Side-chain changes in a nanobody against a DNA alkylation repair protein

The target was a DNA alkylation repair protein from an unclassified Sphingobacterium.

Target sequence, possibly a single domain: MPAEKITSKVRIREILEQAKFCWKHQGQNALLMAIHEGLLKKKVSFPLLEFAAREMALWIPENEQLAFTDTLVATKEMGSYVIAGIILQLRLPLHLEQSIQGACTYIVTGDQWYICDIIGERVLGHALVTFPEKTIPLLKQLAKYSDKWIVRAIGVATHYAVKKGLSPKFVEIVFKLLLSLSNATDFHVKKGIG

Starting nanobody, numbered sequentially along the chain: EVQLLESGGGLVQPGGSLRLSCAASGRILSSGRFAWFRQAPGKERELVSEIFRSGVTHYADSVKGRFTISRDNSKNTLYLQMNSLKPEDTAVYYCNAKVFEDLRIYSYWGQGTLVTVSS

Here is the predicted structure of the unmutated complex.
């Protein structure tokens, strides 16, 4: 049987209201099951998954959000990384380094190109365009002992930030960083940089 | 420098139990994501179970309900309790740590411990 497709925010809100009810009355395992069955196992576009993530961030307490992203990632569903990425993105203004740490952990432990690109864009790319002065030193530090996925993620983040209007002076700085990484021979690294 | 040392493997009959241990030489268990992998002869290494920094756990479908991952930060040791063992669980089991420190992710592997399940 092909997976059910969800195409509207109205339907997403209905699913999330049920998930919130499950969470309040039956705890975190019931929340995870509701999200897994209602969203993660269904055909849902990335924009609608991002909408769902922003909605959930309104009622999941800040101090429970990182455990929640761990439960999502533990399902190994592609959509879970979209949701986790947005939750980490929403945390960037107050928890920049912590969010980048979480993103890098998910990228490396996930060990898949799509996880790297989904998380890299939404967390590292968003951080770079939004907080370039604070983010660039962190990216330089991350690059010192390059993991193939982390180097790819830096490239993905740069591409995203440039498309979203990163100012020319920061583009120049990040481009120099990418050039210093261009000697990497890993196929996935070259794809991220390219 | 962190080293991981697995122990507790051996020969066991189907239906039996084993408890694997992974002793870490550094104080890393509360700061990283830890996992057990296994590799059967002629097969690729596969994830068996993992435990995230938050304590959230994950299990491969083939072992869910039979295996339990846990950690003891006071002993700096990761465990895998394996119950209701089957011949298809025969493999070398590896401990893996991915630790985020100084804005870098370090990956540490143990040398492996052999588990043989046969009648």
């Amino acid at each position: 049987m092909p997976a059910e497709k969800i195409t509207s925010k109205v339907r997403i809100r209905e699913i999330l209201e049920q998930a919130k009810f499950c969470w309040k009355h039956q705890g975190q395992n019931a929340l995870l099951m509701a999200i897994h069955e209602g969203l993660l196992k269904k055909k849902v576009s990335f924009p609608l998954l991002e909408f769902a993530a922003r909605e959930m961030a309104l009622w999941i307490p800040e101090n429970e959000q990182l455990a929640f992203t761990d439960t999502l990632v533990a399902t190994k569903e592609m959509g879970s990384y979209v949701i986790a990425g947005i939750i980490l993105q929403l945390r960037l203004p107050l928890h920049l380094e912590q969010s980048i740490q979480g993103a890098c952990t998910y990228i490396v432990t996930g060990d898949q190109w799509y996880i790297c690109d989904i998380i890299g864009e939404r967390v590292l790319g968003h951080a770079l365009v939004t907080f370039p002065e604070k983010t660039i030193p962190l990216l330089k530090q991350l690059a010192k002992y390059s993991d193939k996925w982390i180097v790819r993620a830096i490239g993905v983040a740069t591409h995203y930030a440039v498309k979203k209007g990163l100012s020319p002076k920061f583009v120049e700085i990040v481009f120099k960083l990418l050039l210093s990484l261009s000697n990497a021979t890993d196929f996935h690294v070259k794809k991220g940089i390219g | 420098e962190v080293q991981l040392l697995e122990s507790g493997g051996g020969l066991v009959q189907p239906g039996g139990s084993l408890r694997l241990s992974c002793a870490a030489s550094g104080r890393i268990l509360s700061s990283g994501r830890f996992a057990w992998f296994r590799q059967a002869p002629g097969k690729e290494r596969e994830l068996v179970s993992e435990i995230f920094r938050s304590g959230v756990t994950h299990y491969a479908d083939s072992v869910k309900g039979r295996f339990t991952i846990s950690r003891d930060n006071s002993k700096n040791t990761l465990y895998l309790q394996m119950n209701s063992l089957k011949p298809e669980d025969t493999a070398v089991y590896y401990c893996n740590a991915k630790v985020f420190e100084d804005l870098r992710i370090y990956s540490y592997w143990g040398q492996g411990t052999l588990v043989t399940v046969s009648s």

All structures and binding effects described here were computed, and none was measured.

The first step changed I to R at position 105, in the nanobody's CDR3, where isoleucine had rested against target C104 and V108. Predicted affinity decreased, so the starting design remained the parent sequence. The arginine left both residues to form a salt bridge with target D147, while binder F100 and L103 picked up contacts. The new charge pair probably did not repay the loss of nonpolar packing at this position.

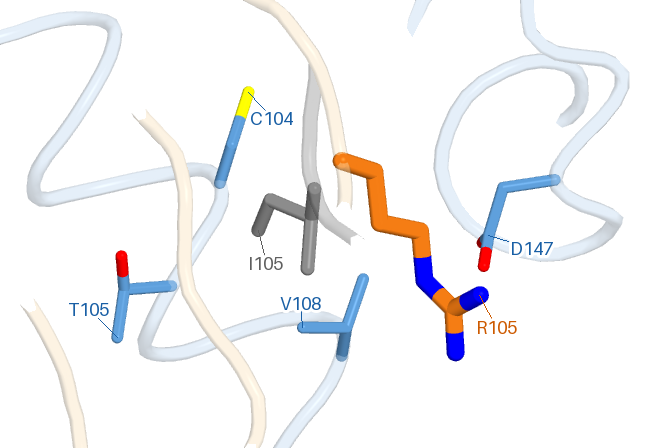
I to R at position 105, with the old side chain in gray, the new one in orange, and target C104, T105, V108 and D147 in blue. In every panel, a dashed line is a polar contact in that particular model; a bond that most other predictions lack is treated as absent in the text.

The next step combined S to Y at position 54 and H to D at position 58, both in CDR2, with L to F at position 103 in CDR3. On the target, the serine had touched A67 and hydrogen-bonded to D70, the histidine had met K76 and bonded to the A74 backbone, and the leucine had contacted E97, L138 and Q141. The variant was far inferior by the score and was dropped. It could not be placed reliably on the target, and no single change could be blamed.

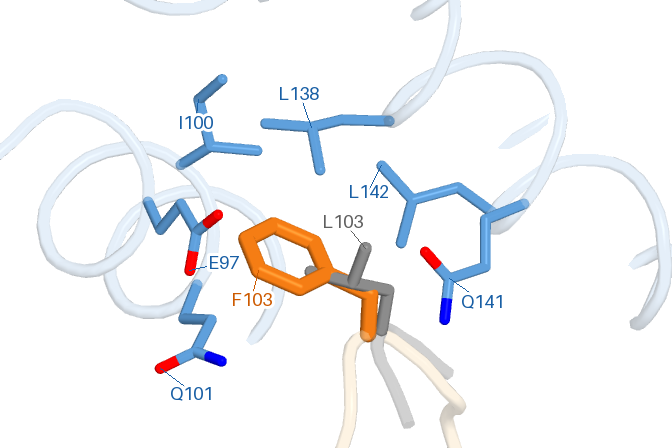
L to F at position 103, among target E97, I100, Q101, L138, Q141 and L142.

In CDR1, R to K at position 33 replaced an arginine that lay against target T109. Predicted affinity was much lower, and arginine stayed. No dependable model of the complex emerged. Since lysine kept the positive charge, the reach or flat guanidinium group of arginine may have mattered.

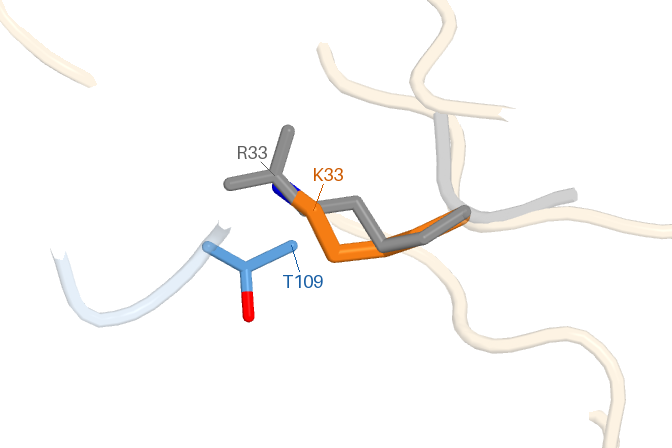
R to K at position 33, beside target T109.

F to V at position 52 altered the CDR2 residue that covered D70, V73 and A74 on a target helix. This design greatly underperformed in silico and was discarded. Its binding geometry was uncertain, but a small, branched valine would plausibly leave bare much of the surface that the ring had covered.

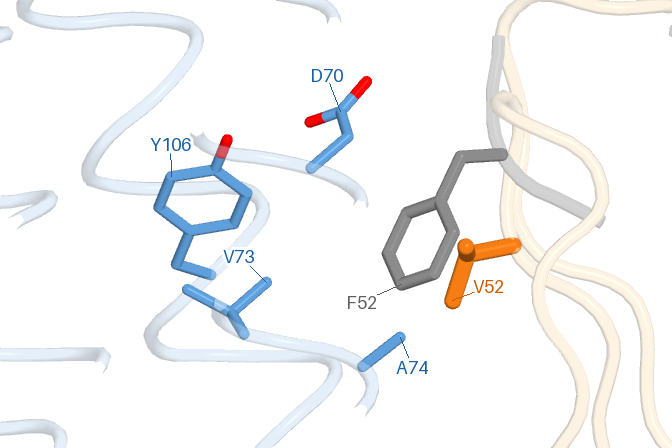
F to V at position 52, with target D70, V73, A74 and Y106.

I to L at position 105 exchanged the isoleucine on target C104 and V108 for its isomer. Predicted affinity increased sharply, and this became the parent sequence. Leucine kept V108 and reached D147 in place of C104. Elsewhere, binder S54 gained packing and a backbone hydrogen bond with target D70, and binder F100 met target T105. Moving the branch point away from the backbone may have let the whole interface settle more closely.

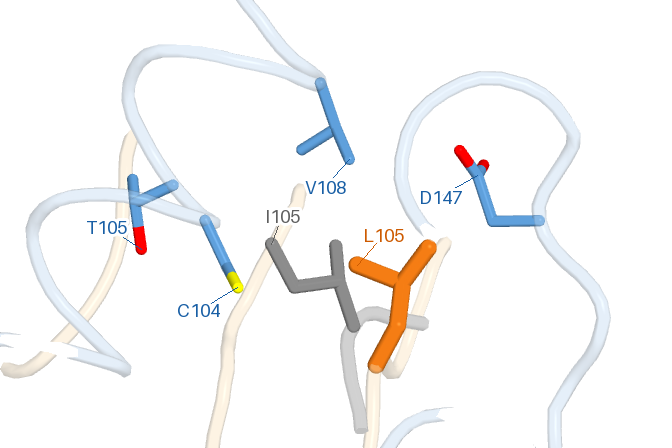
I to L at position 105, with target C104, T105, V108 and D147.

Three changes then came together: R to M at position 53, F to I at position 100 and R to I at position 104. Binder R53 had only grazed target L66 and D70. In CDR3, F100 had sat among target Q101, C104, T105, V108 and I150, and R104 had leaned on target Y145. The predicted effect was negative, and the parent sequence stood. The methionine remained marginal, the isoleucine at 100 kept only Q101 and C104, and the one at 104 merely brushed target Q141. Thinner CDR3 packing was the likely cause, though neither position was isolated.

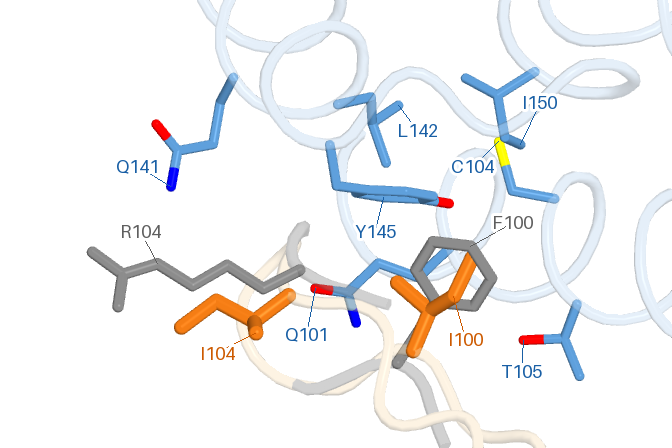
F to I at position 100 and R to I at position 104, near target Q101, C104, T105, Q141, Y145 and I150.

The following step made S to R at position 31, S to T at position 54 and L to M at position 103. Binder S31, in CDR1, had no stable target contact, S54 had engaged target A67 and D70, and L103 had nestled among target E97, Q101, L138, Q141 and L142. The variant outperformed the parent sequence in silico and replaced it. R31 found no steady partner, while T54 kept a hydrogen bond to D70 and added target L66, and M103 added target I100. Binder V56 lost target T71. The extra methyl group of threonine and the longer reach of methionine may both have helped, but their contributions could not be separated.

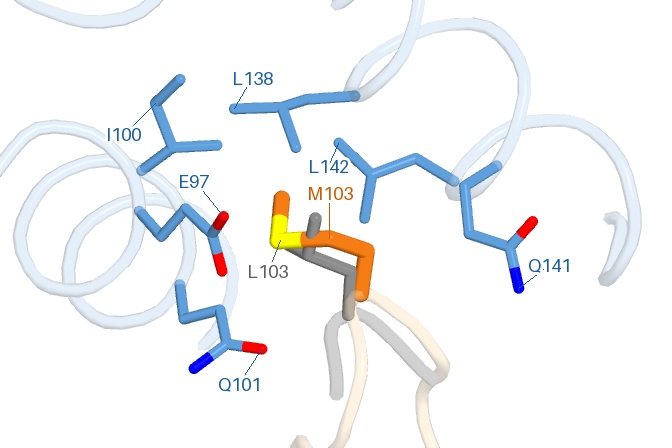
L to M at position 103, among target E97, I100, Q101, L138, Q141 and L142.

R to D at position 104 reversed the charge of the residue lying against target Y145. Predicted affinity decreased steeply, so arginine was retained. The aspartate still touched Y145 and even hydrogen-bonded to it, so contacts alone did not explain the result. A long cationic side chain may have suited the aromatic ring better than a short carboxylate, which is costly to take out of water.

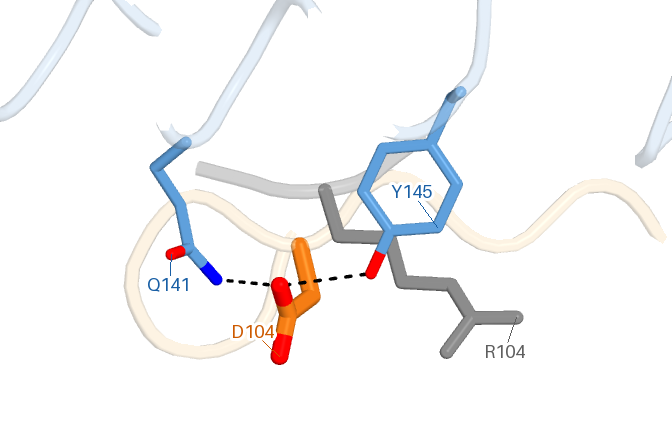
R to D at position 104, with target Q141 and Y145.

Within CDR3, E to R at position 101 was joined by M to F at position 103 and Y to F at position 106. The glutamate had skimmed target Q101, the methionine had occupied the patch around target I100 and L138, and the tyrosine had no lasting contact. Predicted affinity was essentially unchanged, and the parent sequence was kept. Binder R101 and F106 made no steady contact, while F103 touched the same residues as methionine but lacked its backbone hydrogen bond to Q101. The patch apparently had room for a ring.

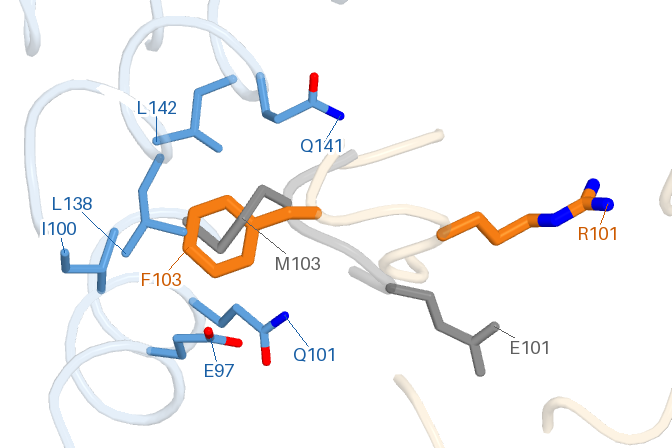
M to F at position 103 and E to R at position 101, near target E97, I100, Q101, L138, Q141 and L142.

T to N at position 54 was paired with L to M at position 105. The threonine had contacted target L66 and A67 and hydrogen-bonded to D70, and the leucine had touched target V108 and D147. The predicted effect was strongly negative, and neither change was adopted. With no trustworthy placement of the binder, a poorer fit at either site remained only a guess.

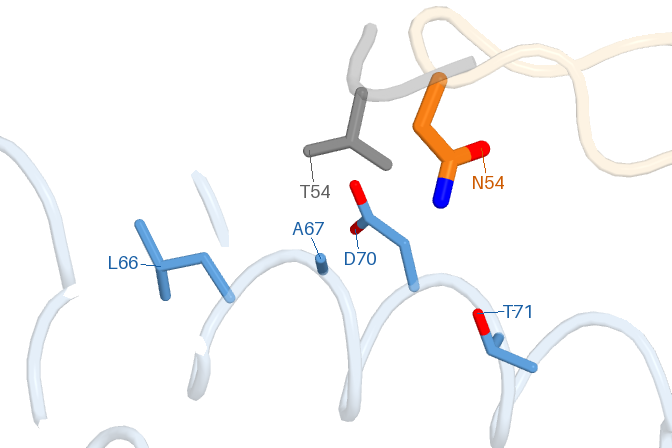
T to N at position 54, with target L66, A67, D70 and T71.

F to I at position 52 put an aliphatic side chain where the ring had met target D70, V73, A74 and Y106. By the score, the result was far inferior, and phenylalanine stayed. As with valine, the complex could not be modelled with confidence. Hydrophobicity alone seemed insufficient here, suggesting a need for the ring's broad, flat face.

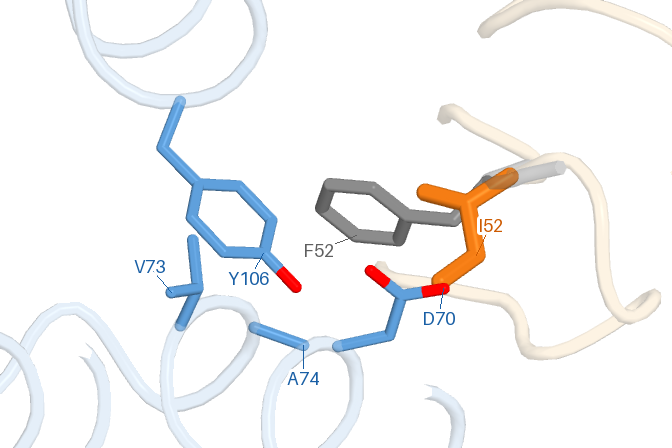
F to I at position 52, overlaid on the pose of the parent sequence, with target D70, V73, A74 and Y106.

Next came H to Y at position 58 and D to G at position 102. The histidine had lain against target A74 and K76, hydrogen-bonding to the A74 backbone, and the CDR3 aspartate had only brushed target Q101 and Q141. Predicted affinity was higher, and both changes entered the parent sequence. Tyrosine kept the packing without that hydrogen bond, and the glycine backbone bonded to Q101. A larger ring, a more pliable loop or the removal of a charge near target E97 could each have contributed.

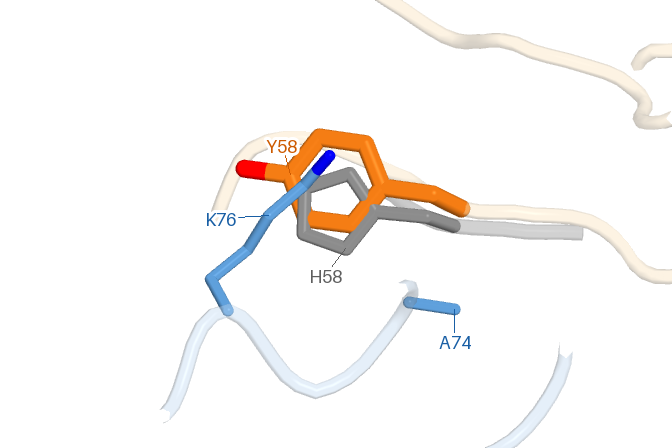
H to Y at position 58, beside target A74 and K76.

Another step coupled T to N at position 54 with R to S at position 104. The threonine had engaged target L66, A67 and D70, and the arginine now lay along target K144 and Y145. The pair underperformed in silico by a wide margin and was set aside. Asparagine lost L66 and the hydrogen bond to D70, and serine, probably too short, had no consistent contact. Either loss could have accounted for the outcome.

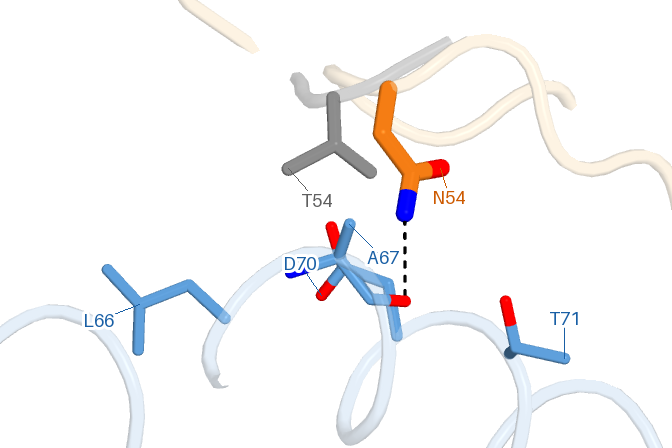
T to N at position 54, facing target L66, A67, D70 and T71.

F to E at position 52 was tried with T to I at position 57 and G to K at position 102. The phenylalanine had covered the patch around target V73, the CDR2 threonine had grazed target A74, and the glycine had bonded to target Q101. Predicted affinity was far lower, leaving the parent sequence in place. No reliable structure was obtained. A carboxylate facing nonpolar residues and acidic target D70 was a plausible liability, although the other changes may have shared responsibility.

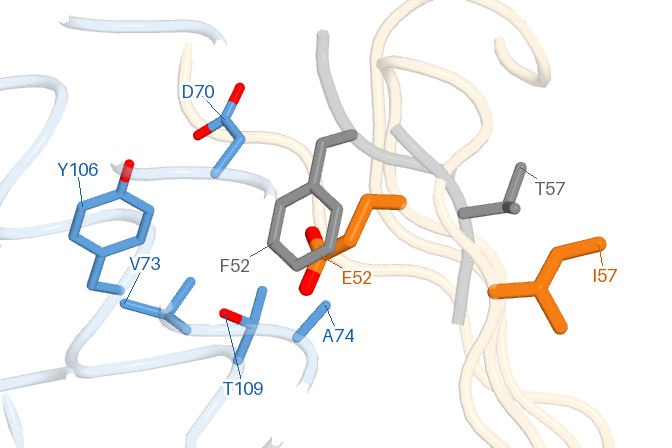
F to E at position 52 and T to I at position 57, near target D70, V73, A74, Y106 and T109.

T to I at position 57 was also combined with G to P at position 102 and L to F at position 105. These replaced, respectively, a glancing contact with target A74, the backbone bond to target Q101 and packing against target V108. The variant was markedly inferior by the score and was not kept. The isoleucine had no stable contact, the proline only skimmed target E97 and Q101, and the phenylalanine left V108 for target Q101, C104, T105 and L142. Binder F100 lost L142, and binder T54 lost target L66. A rigid proline and a bulky ring competing with F100 may have disturbed the loop's fit.

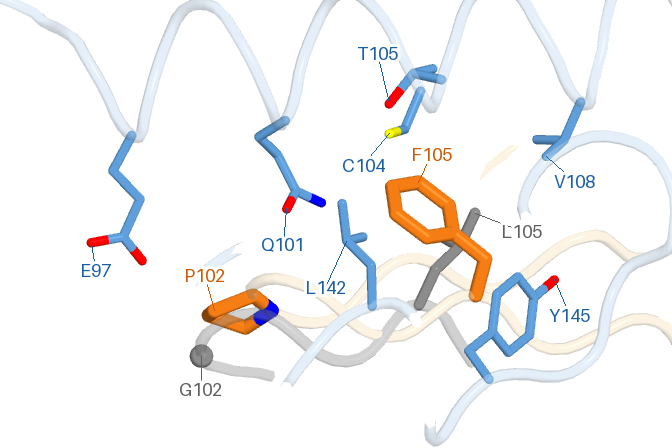
L to F at position 105 and G to P at position 102, near target E97, Q101, C104, T105, V108 and L142.

Y to W at position 58 enlarged the ring that rested on target A74 and K76. The predicted effect was about neutral, and tyrosine was retained. Tryptophan kept both contacts and hydrogen-bonded to the A74 backbone, as histidine had, while binder M103 lost target I100. The site seemed to accept different aromatic rings, with no clear net reward for that bond.

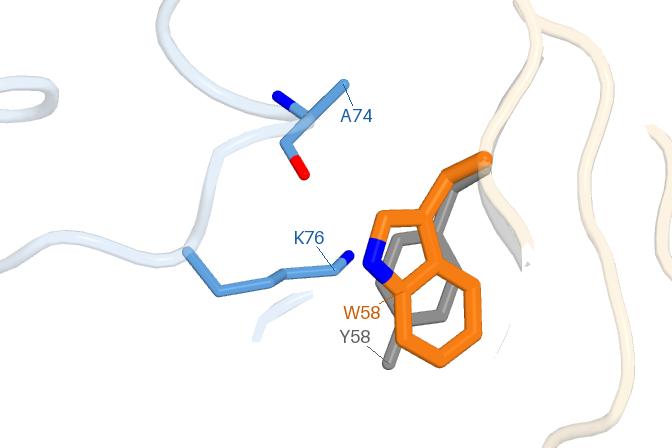
Y to W at position 58, beside target A74 and K76.

R to K at position 53 accompanied G to M at position 102 and L to T at position 105. The arginine had lightly touched target L66, D70 and Q98, the glycine had bonded to target Q101, and the leucine had sat on target V108. Predicted affinity decreased greatly, and the changes were rejected. Lysine stayed peripheral, methionine lost the backbone bond and only grazed target Q141, and threonine still met V108. Reduced loop freedom at 102, or a smaller and more polar side chain at 105, could have been responsible.

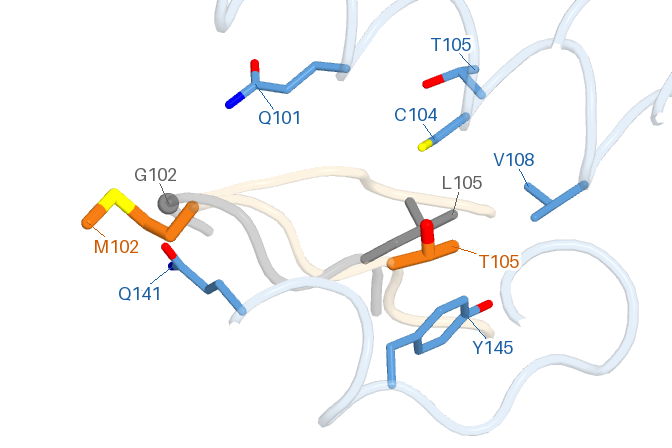
L to T at position 105 and G to M at position 102, near target Q101, C104, T105, V108, Q141 and Y145.

The best design overall carried R31, T54, Y58, G102, M103 and L105 in place of the starting residues. Its interface was modelled with confidence, and its predicted affinity was much higher than that of the starting nanobody.

Final sequence: EVQLLESGGGLVQPGGSLRLSCAASGRILSRGRFAWFRQAPGKERELVSEIFRTGVTYYADSVKGRFTISRDNSKNTLYLQMNSLKPEDTAVYYCNAKVFEGMRLYSYWGQGTLVTVSS

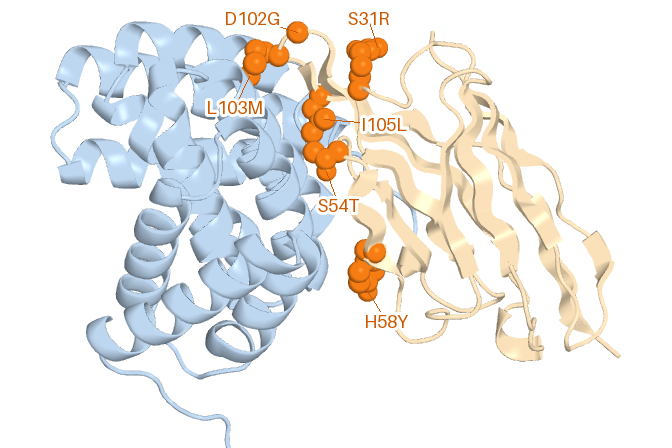
The final complex, with the target in pale blue, the binder in pale orange and the side chains that differ from the start as orange spheres.

Against the target helix spanning L66 to A74, the predictions favored a CDR2 with phenylalanine at 52, a small hydroxyl-bearing residue at 54 to bond with target D70, and an aromatic ring at 58. Binder E50 formed a salt bridge with target K76 but was never varied. At binder position 33, against target T109, arginine was strongly preferred to lysine.

In CDR3, they favored leucine at 105 against target V108, the clearest gain from a single change, and arginine at 104 along target Y145. Evidence from combined changes also supported phenylalanine at 100, glycine at 102, and a sizeable hydrophobic residue such as methionine at 103, reaching target I100, L138 and L142. The predictions argued directly against valine or isoleucine at 52, aspartate at 104 and arginine at 105, and less directly against asparagine at 54 or replacing the glycine at 102. On the whole they favored well-fitted packing, and a new salt bridge or hydrogen bond did not by itself ensure higher predicted affinity.